# Mutations in a minibinder against a bacterial copper-transporting P-type ATPase

Target sequence: MKKELMIEGMMCQNCVKHVTHALEGISGASHVQVSLENKKATVEVPESVTDETLKAAVTEAGYKVTEIIPHEG

Starting binder sequence: NNHKSFRELLREFKRDRRRLRRLIREVERYKNKSEKHREILKAAKRFYRAIRNGAESWSYERLRRLYFLLKLFIEDLEEVLRELQ

Computed backbone of the complex, before any changes:
Amino acid sequence: MKKELMIEGMMCQNCVKHVTHALEGISGASHVQVSLENKKATVEVPESVTDETLKAAVTEAGYKVTEIIPHEG
Amino acid sequence: NNHKSFRELLREFKRDRRRLRRLIREVERYKNKSEKHREILKAAKRFYRAIRNGAESWSYERLRRLYFLLKLFIEDLEEVLRELQ
């Protein structure tokens, strides 16, 4: 399943690095892409990974998720 | 086998968690921080709040994941200090 996360608080490449590793650390996560310019991340995860788990990982890294959107079917 | 590795990892994590707190306090003292520096500091403080308690009860996987992030924040704050000095 592909998910798009809207993220606030990413102001620099260091922030992108933190979010990338937070999402890559989720078991089964792949194809993590983080855009500083668009304040978004995309990730592929198994169905067992909930939106709550995704949000928690980014929140623990120090950033705020404002929305999670299923991305393309 | 995993239990022995958990205790060692936890000890190292707690040591470096204290280092992160010290780095946060040190960076806070500078008045010449750029917007980039302030955003990194803000994220580091939020991260520290999330990890300051409870590590003894985490799964091994969670401890490994958060320790990796802890090292990244330490590196970032050390770089911020070098830029401010």

All structures and changes in binding described here were predicted by computer, and none was measured in an experiment.

## R46L, R65E and L69Q

The mutant combining R46L in binder helix 2 with R65E and L69Q in helix 3 scored below the starting design, which remained the reference. R46 had donated a hydrogen bond to the backbone of target G62, R65 had formed a salt bridge with target E60, and L69 had rested against target H18 and A61. The mutant could not be placed reliably, so its contacts were unknown. Lost polar bonds, repulsion from E60 and a less hydrophobic position 69 were all plausible causes.

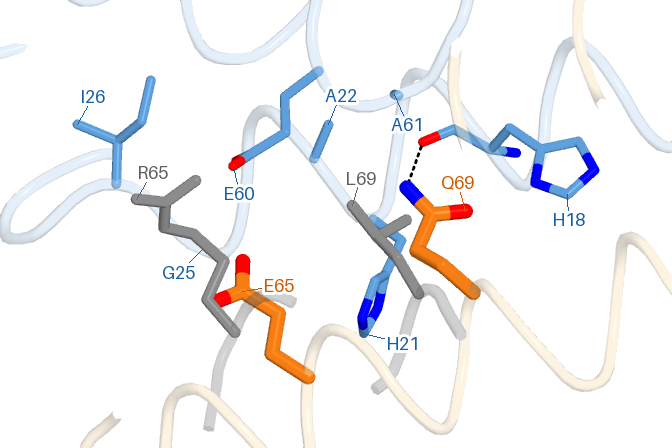
L69Q and R65E with target H18, H21, E60 and A61, showing old side chains in gray, new ones in orange and target residues in blue. Throughout, dashed lines are the polar contacts of just the one model drawn; the text follows the consensus of the predictions, so the two can differ.

## E35K

E35K, in helix 2, was predicted to be tolerated, with no real change, and was not kept. The glutamate had lain against target M11, whereas the lysine only grazed it. Neither that contact nor the sign of the charge seemed to matter much.

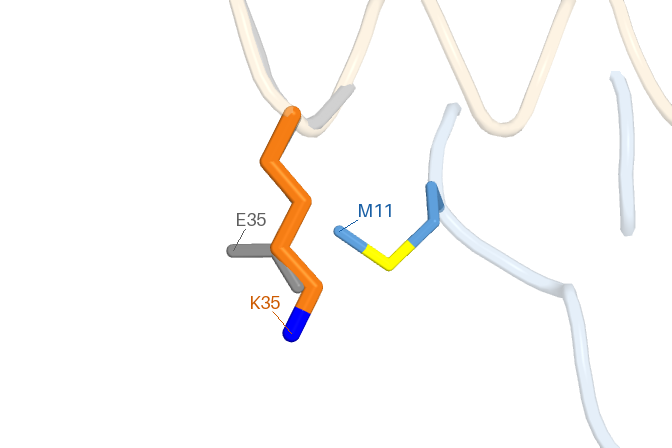
E35K beside target M11, with the old binder superimposed on the new pose.

## E39P, I40W and E61Q

Together, E39P, I40W and E61Q were predicted to be damaging and were dropped. In helix 2, E39 had touched target M11 and I40 had touched target C12, while E61 in helix 3 had no lasting partner. No dependable model of the mutant complex emerged. Proline may have disturbed the helix, or tryptophan may have crowded the target loop.

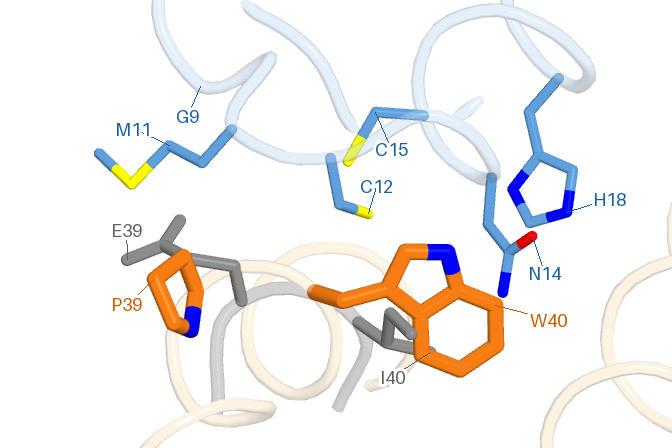
I40W and E39P near target M11, C12 and N14.

## L69Y

L69Y scored far above the starting design and became the reference. Like the leucine, the tyrosine contacted target H18 and A61, but it also reached H21, A22 and E60 and hydrogen-bonded to the A22 backbone. Its larger ring probably filled the space between two target helices better, offering a flat surface suited to the histidines. Nearby, binder K36 shifted from target C12 to M11, and binder A50 lost touch with target E60.

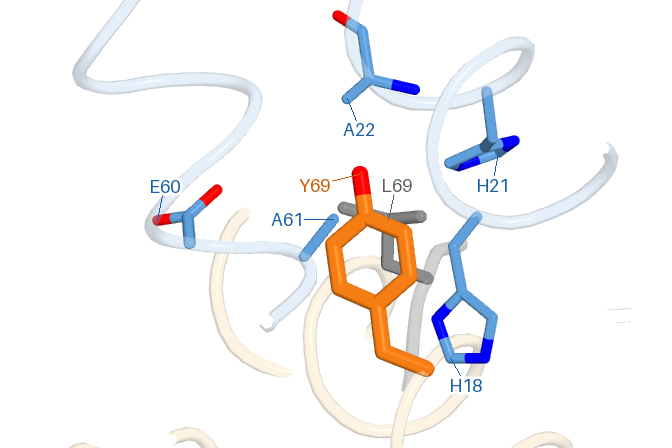
L69Y among target H18, H21, A22, E60 and A61.

## F73Y

With F73Y, in helix 3, the design fell below the reference, so the mutant was set aside. Phenylalanine had sat against target H18, G62 and Y63. Tyrosine kept H18 and gained a hydrogen bond to the target A61 backbone, but left the other two residues. In this setting, the bond apparently did not repay the lost packing.

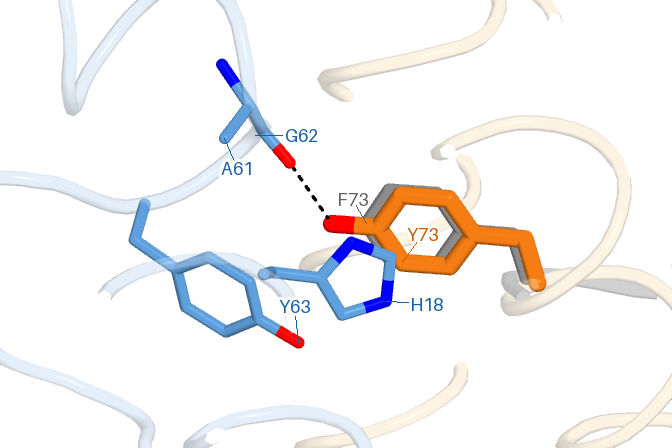
F73Y with target H18, A61, G62 and Y63.

## A50L, L72G and F73Y

The combination of A50L, L72G and F73Y was predicted to be advantageous, and all three were carried forward. L50, in helix 2, reached target E60, which alanine had no longer contacted. L72 had leaned on target K17 and H18; glycine instead made a backbone hydrogen bond to target N14, and binder F68 picked up K17 and H18. Y73 again bonded to the target A61 backbone, but now also packed against and hydrogen-bonded to target Y63. Binder Y69 lost its bond to target A22.

Since F73Y alone had scored lower, its partners either outweighed it or changed its effect. Removing the side chain at 72 may have let helix 3 settle differently, although that mutation was not isolated.

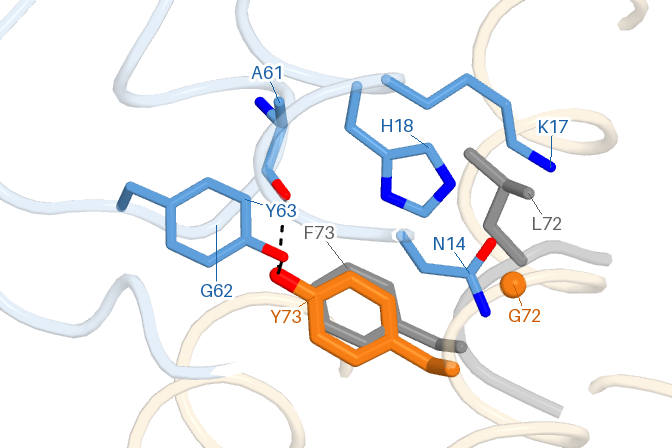
F73Y and L72G with target N14, K17, H18, A61 and Y63.

## K36M, E39N and R46V

Three helix 2 mutations, K36M, E39N and R46V, put the design far below the reference and were discarded. M36 made only marginal contact with target M11, where lysine had packed, while N39 preserved the glutamate's contact with M11. V46 lay against target G62, which arginine had merely brushed, and binder Y73 stopped packing against target Y63. These modest shifts did not readily explain so large a drop.

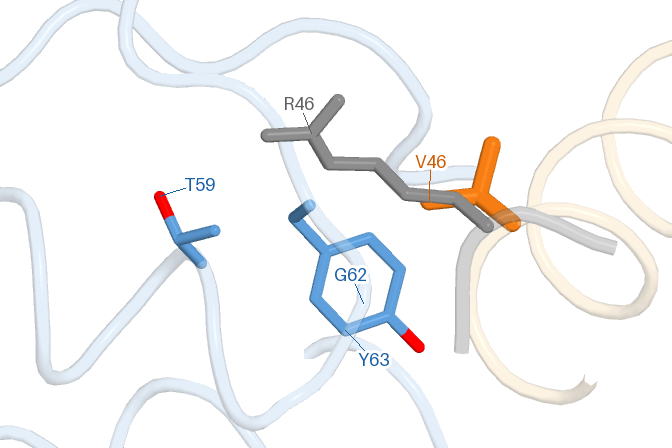
R46V near target T59, G62 and Y63.

## R64E

R64E scored level with the reference and was not adopted. Neither side chain at this helix 3 position engaged the target steadily, which probably explained why reversing the charge mattered so little.

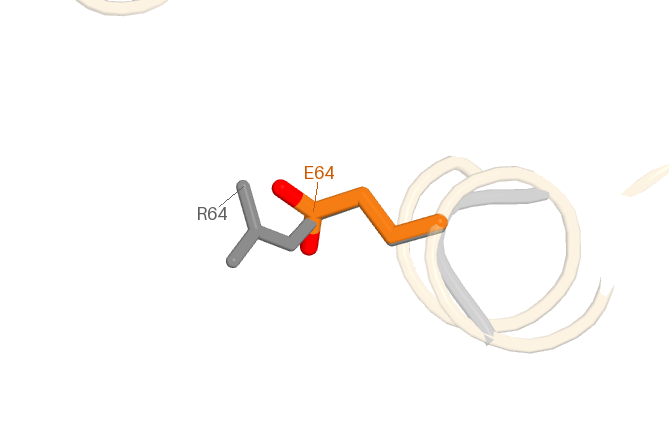
R64E, with no target residue near enough to show.

## A43W

The prediction for A43W, in helix 2, was neutral, and the reference stood. Alanine had touched only target Y63, while tryptophan spread across E8, G9, Y63 and K64. Binder F47 gained contact with target A61, but binder L50 left target E60. Covering more of the target did not by itself improve predicted binding.

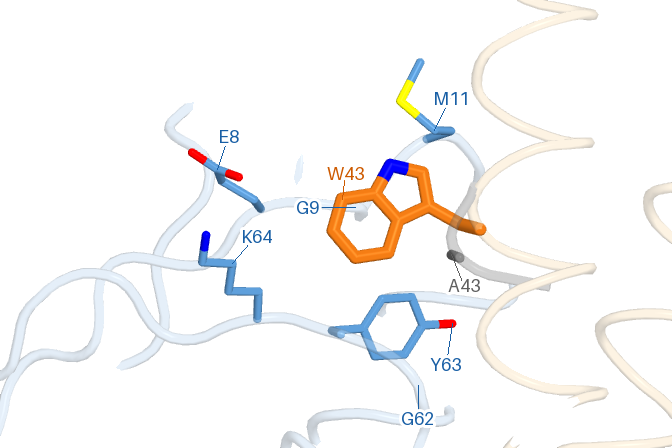
A43W with target E8, G9, Y63 and K64.

## K36E, Y69L and G72L

The mutant carrying K36E, Y69L and G72L scored far below the reference and was rejected. K36 had contacted target M11, Y69 had spanned target H18, H21, E60 and A61, and G72 had bonded to target N14. The new arrangement was too uncertain to interpret. Undoing L69Y was a likely contributor, given its earlier effect, but the other mutations could have added to the loss.

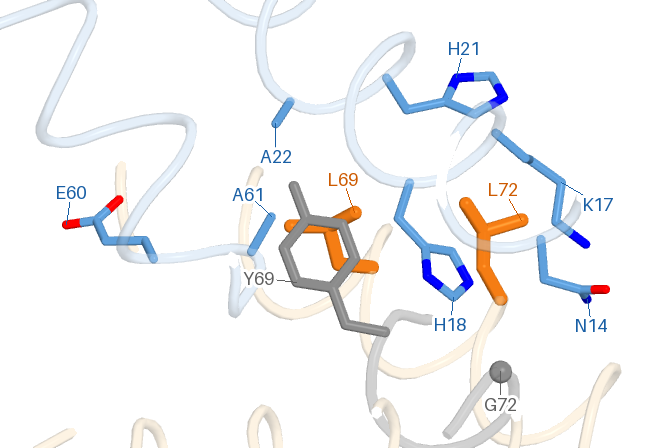
Y69L and G72L with target N14, H18, H21, E60 and A61.

## Y67L

Y67L, in helix 3, was predicted to be tolerated but brought no gain, so the reference was unchanged. Neither tyrosine nor leucine had a persistent target contact, consistent with a position outside the interface.

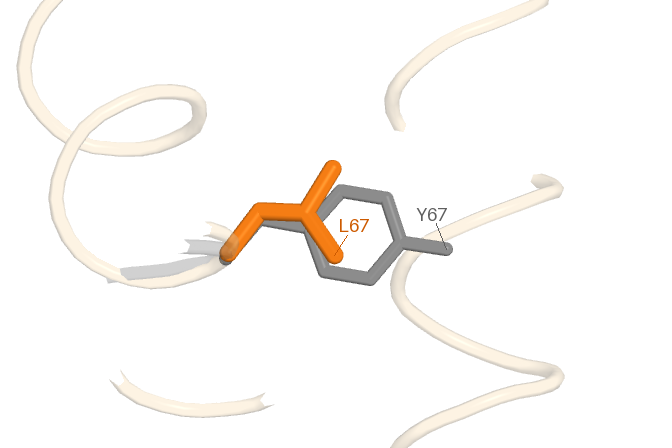
Y67L, with no target residue within drawing distance.

## K36F, A43W and Y67L

Made together, K36F, A43W and Y67L scored above the reference, and this mutant replaced it. Where K36 had touched only target M11, phenylalanine covered both M11 and C12, whose sulfur-containing side chains suit an aromatic ring. W43 again extended from target Y63 to E8, G9 and K64, and L67 stayed out of contact. Because A43W and Y67L had each been neutral alone, K36F was the likeliest source of the gain, possibly in cooperation with them.

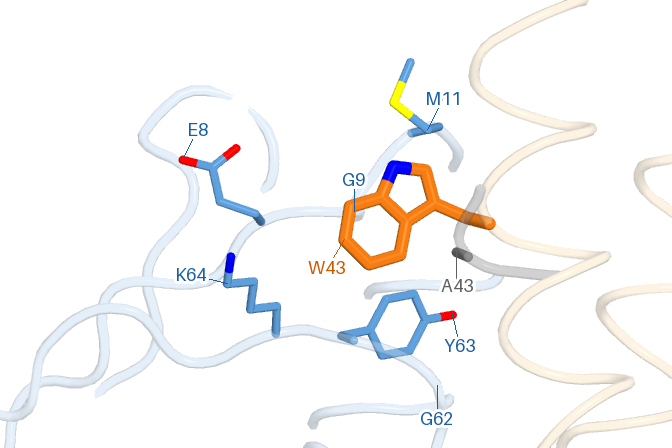
A43W beside target E8, G9, M11, Y63 and K64.

## K4L

K4L left predicted binding essentially unchanged and was not retained. The position lay in a binder loop near the N-terminus, where neither residue made steady contact with the target.

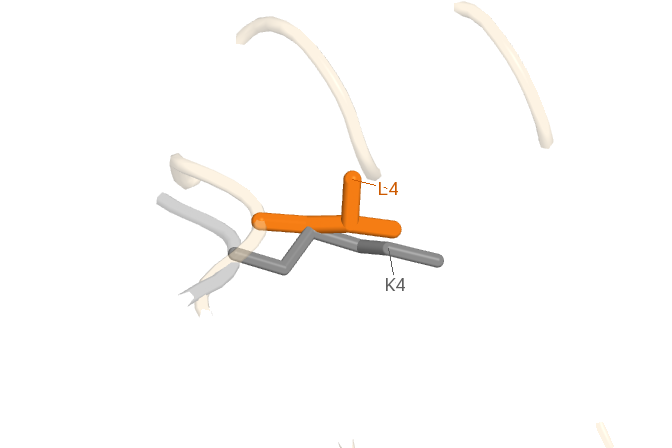
K4L, with no target residue close enough to appear.

## F68R, Y69F and G72D

F68R, Y69F and G72D, all in helix 3, were jointly predicted to be severely damaging and went no further. F68 had covered target K17, H18 and H21, but arginine kept only H21. F69 contacted target A22, E60 and A61 and lost both histidines. D72 hydrogen-bonded to target H21, replacing glycine's bond to N14.

Binder F36 and I40 also left target M11, suggesting that the binder had shifted. New interactions, including a salt bridge from binder E75 to target K17, apparently could not offset the lost packing.

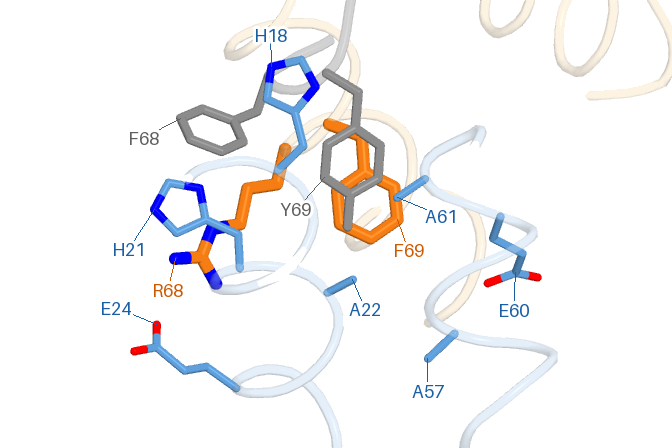
Y69F and F68R with target H18, H21, A22, E60 and A61.

## E75I

E75I, in helix 3, scored below the reference, so the glutamate stayed. It had hydrogen-bonded to target N14, which isoleucine scarcely reached. A hydrocarbon side chain cannot bond to the asparagine amide, and this probably accounted for the loss.

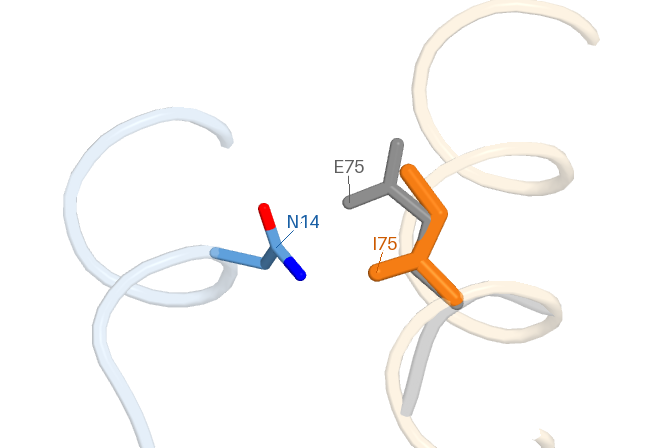
E75I beside target N14.

## R46A, F47L and L66F

The set R46A, F47L and L66F was predicted to be very damaging and was not kept. In helix 2, R46 had skimmed target G62, Y63 and K64, and F47 had rested on target A61 and G62. In helix 3, L66 had contacted target E60. With no trustworthy placement of the mutant, the cause remained open: the smaller residues may have left a gap, or F66 may have been too bulky.

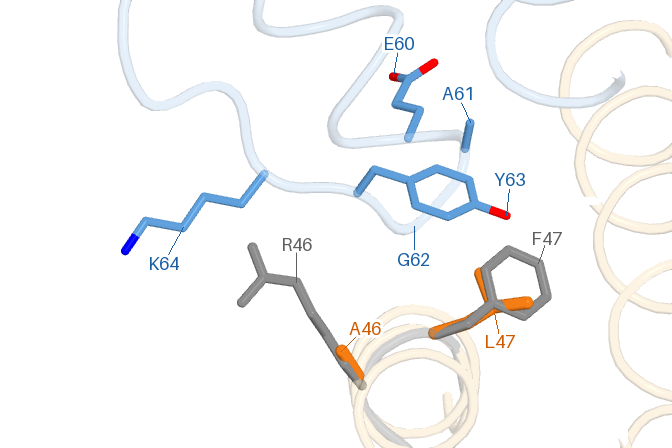
F47L and R46A with target E60, A61, G62, Y63 and K64.

## The final design and what the target wanted

The best design carried K36F, A43W, A50L, Y67L, L69Y, L72G and F73Y. It scored far above the start, and its interface was predicted with confidence.

Final binder sequence: NNHKSFRELLREFKRDRRRLRRLIREVERYKNKSEFHREILKWAKRFYRLIRNGAESWSYERLRRLLFYLKGYIEDLEEVLRELQ

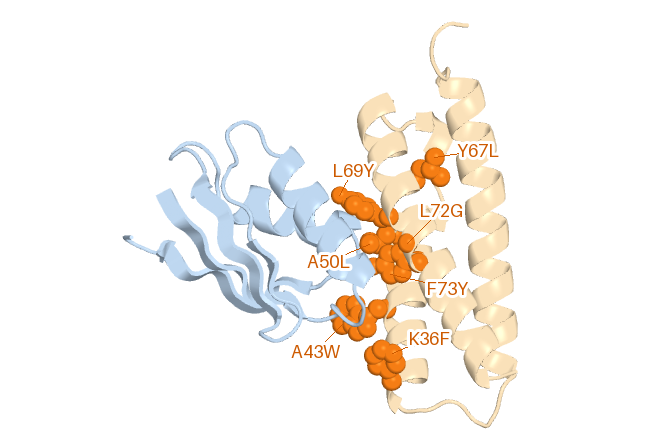
The final complex, with the target in pale blue, the binder in pale orange and side chains that differ from the start as orange spheres.

The predictions favored aromatic packing around target H18, H21 and A61. Tyrosine at binder position 69 had the clearest support, with F68 and F47 covering adjacent surface. Y73 was favored only alongside G72 and L50. On helix 2, phenylalanine at 36 was favored over target M11 and C12, in the company of W43 and L67.

Polar partners completed the modelled interface: binder E75, D76 and the G72 backbone bonded to target N14, while binder R62 and R65 paired with target E60. The predictions argued against a hydrophobic residue at 75. Less certainly, because these mutations came in groups, they disfavored proline at 39, an acid at 65, charges at 68 and 72, and smaller residues at 46 or 47. Substitutions at binder positions 4, 35, 64 and 67 made little predicted difference on their own.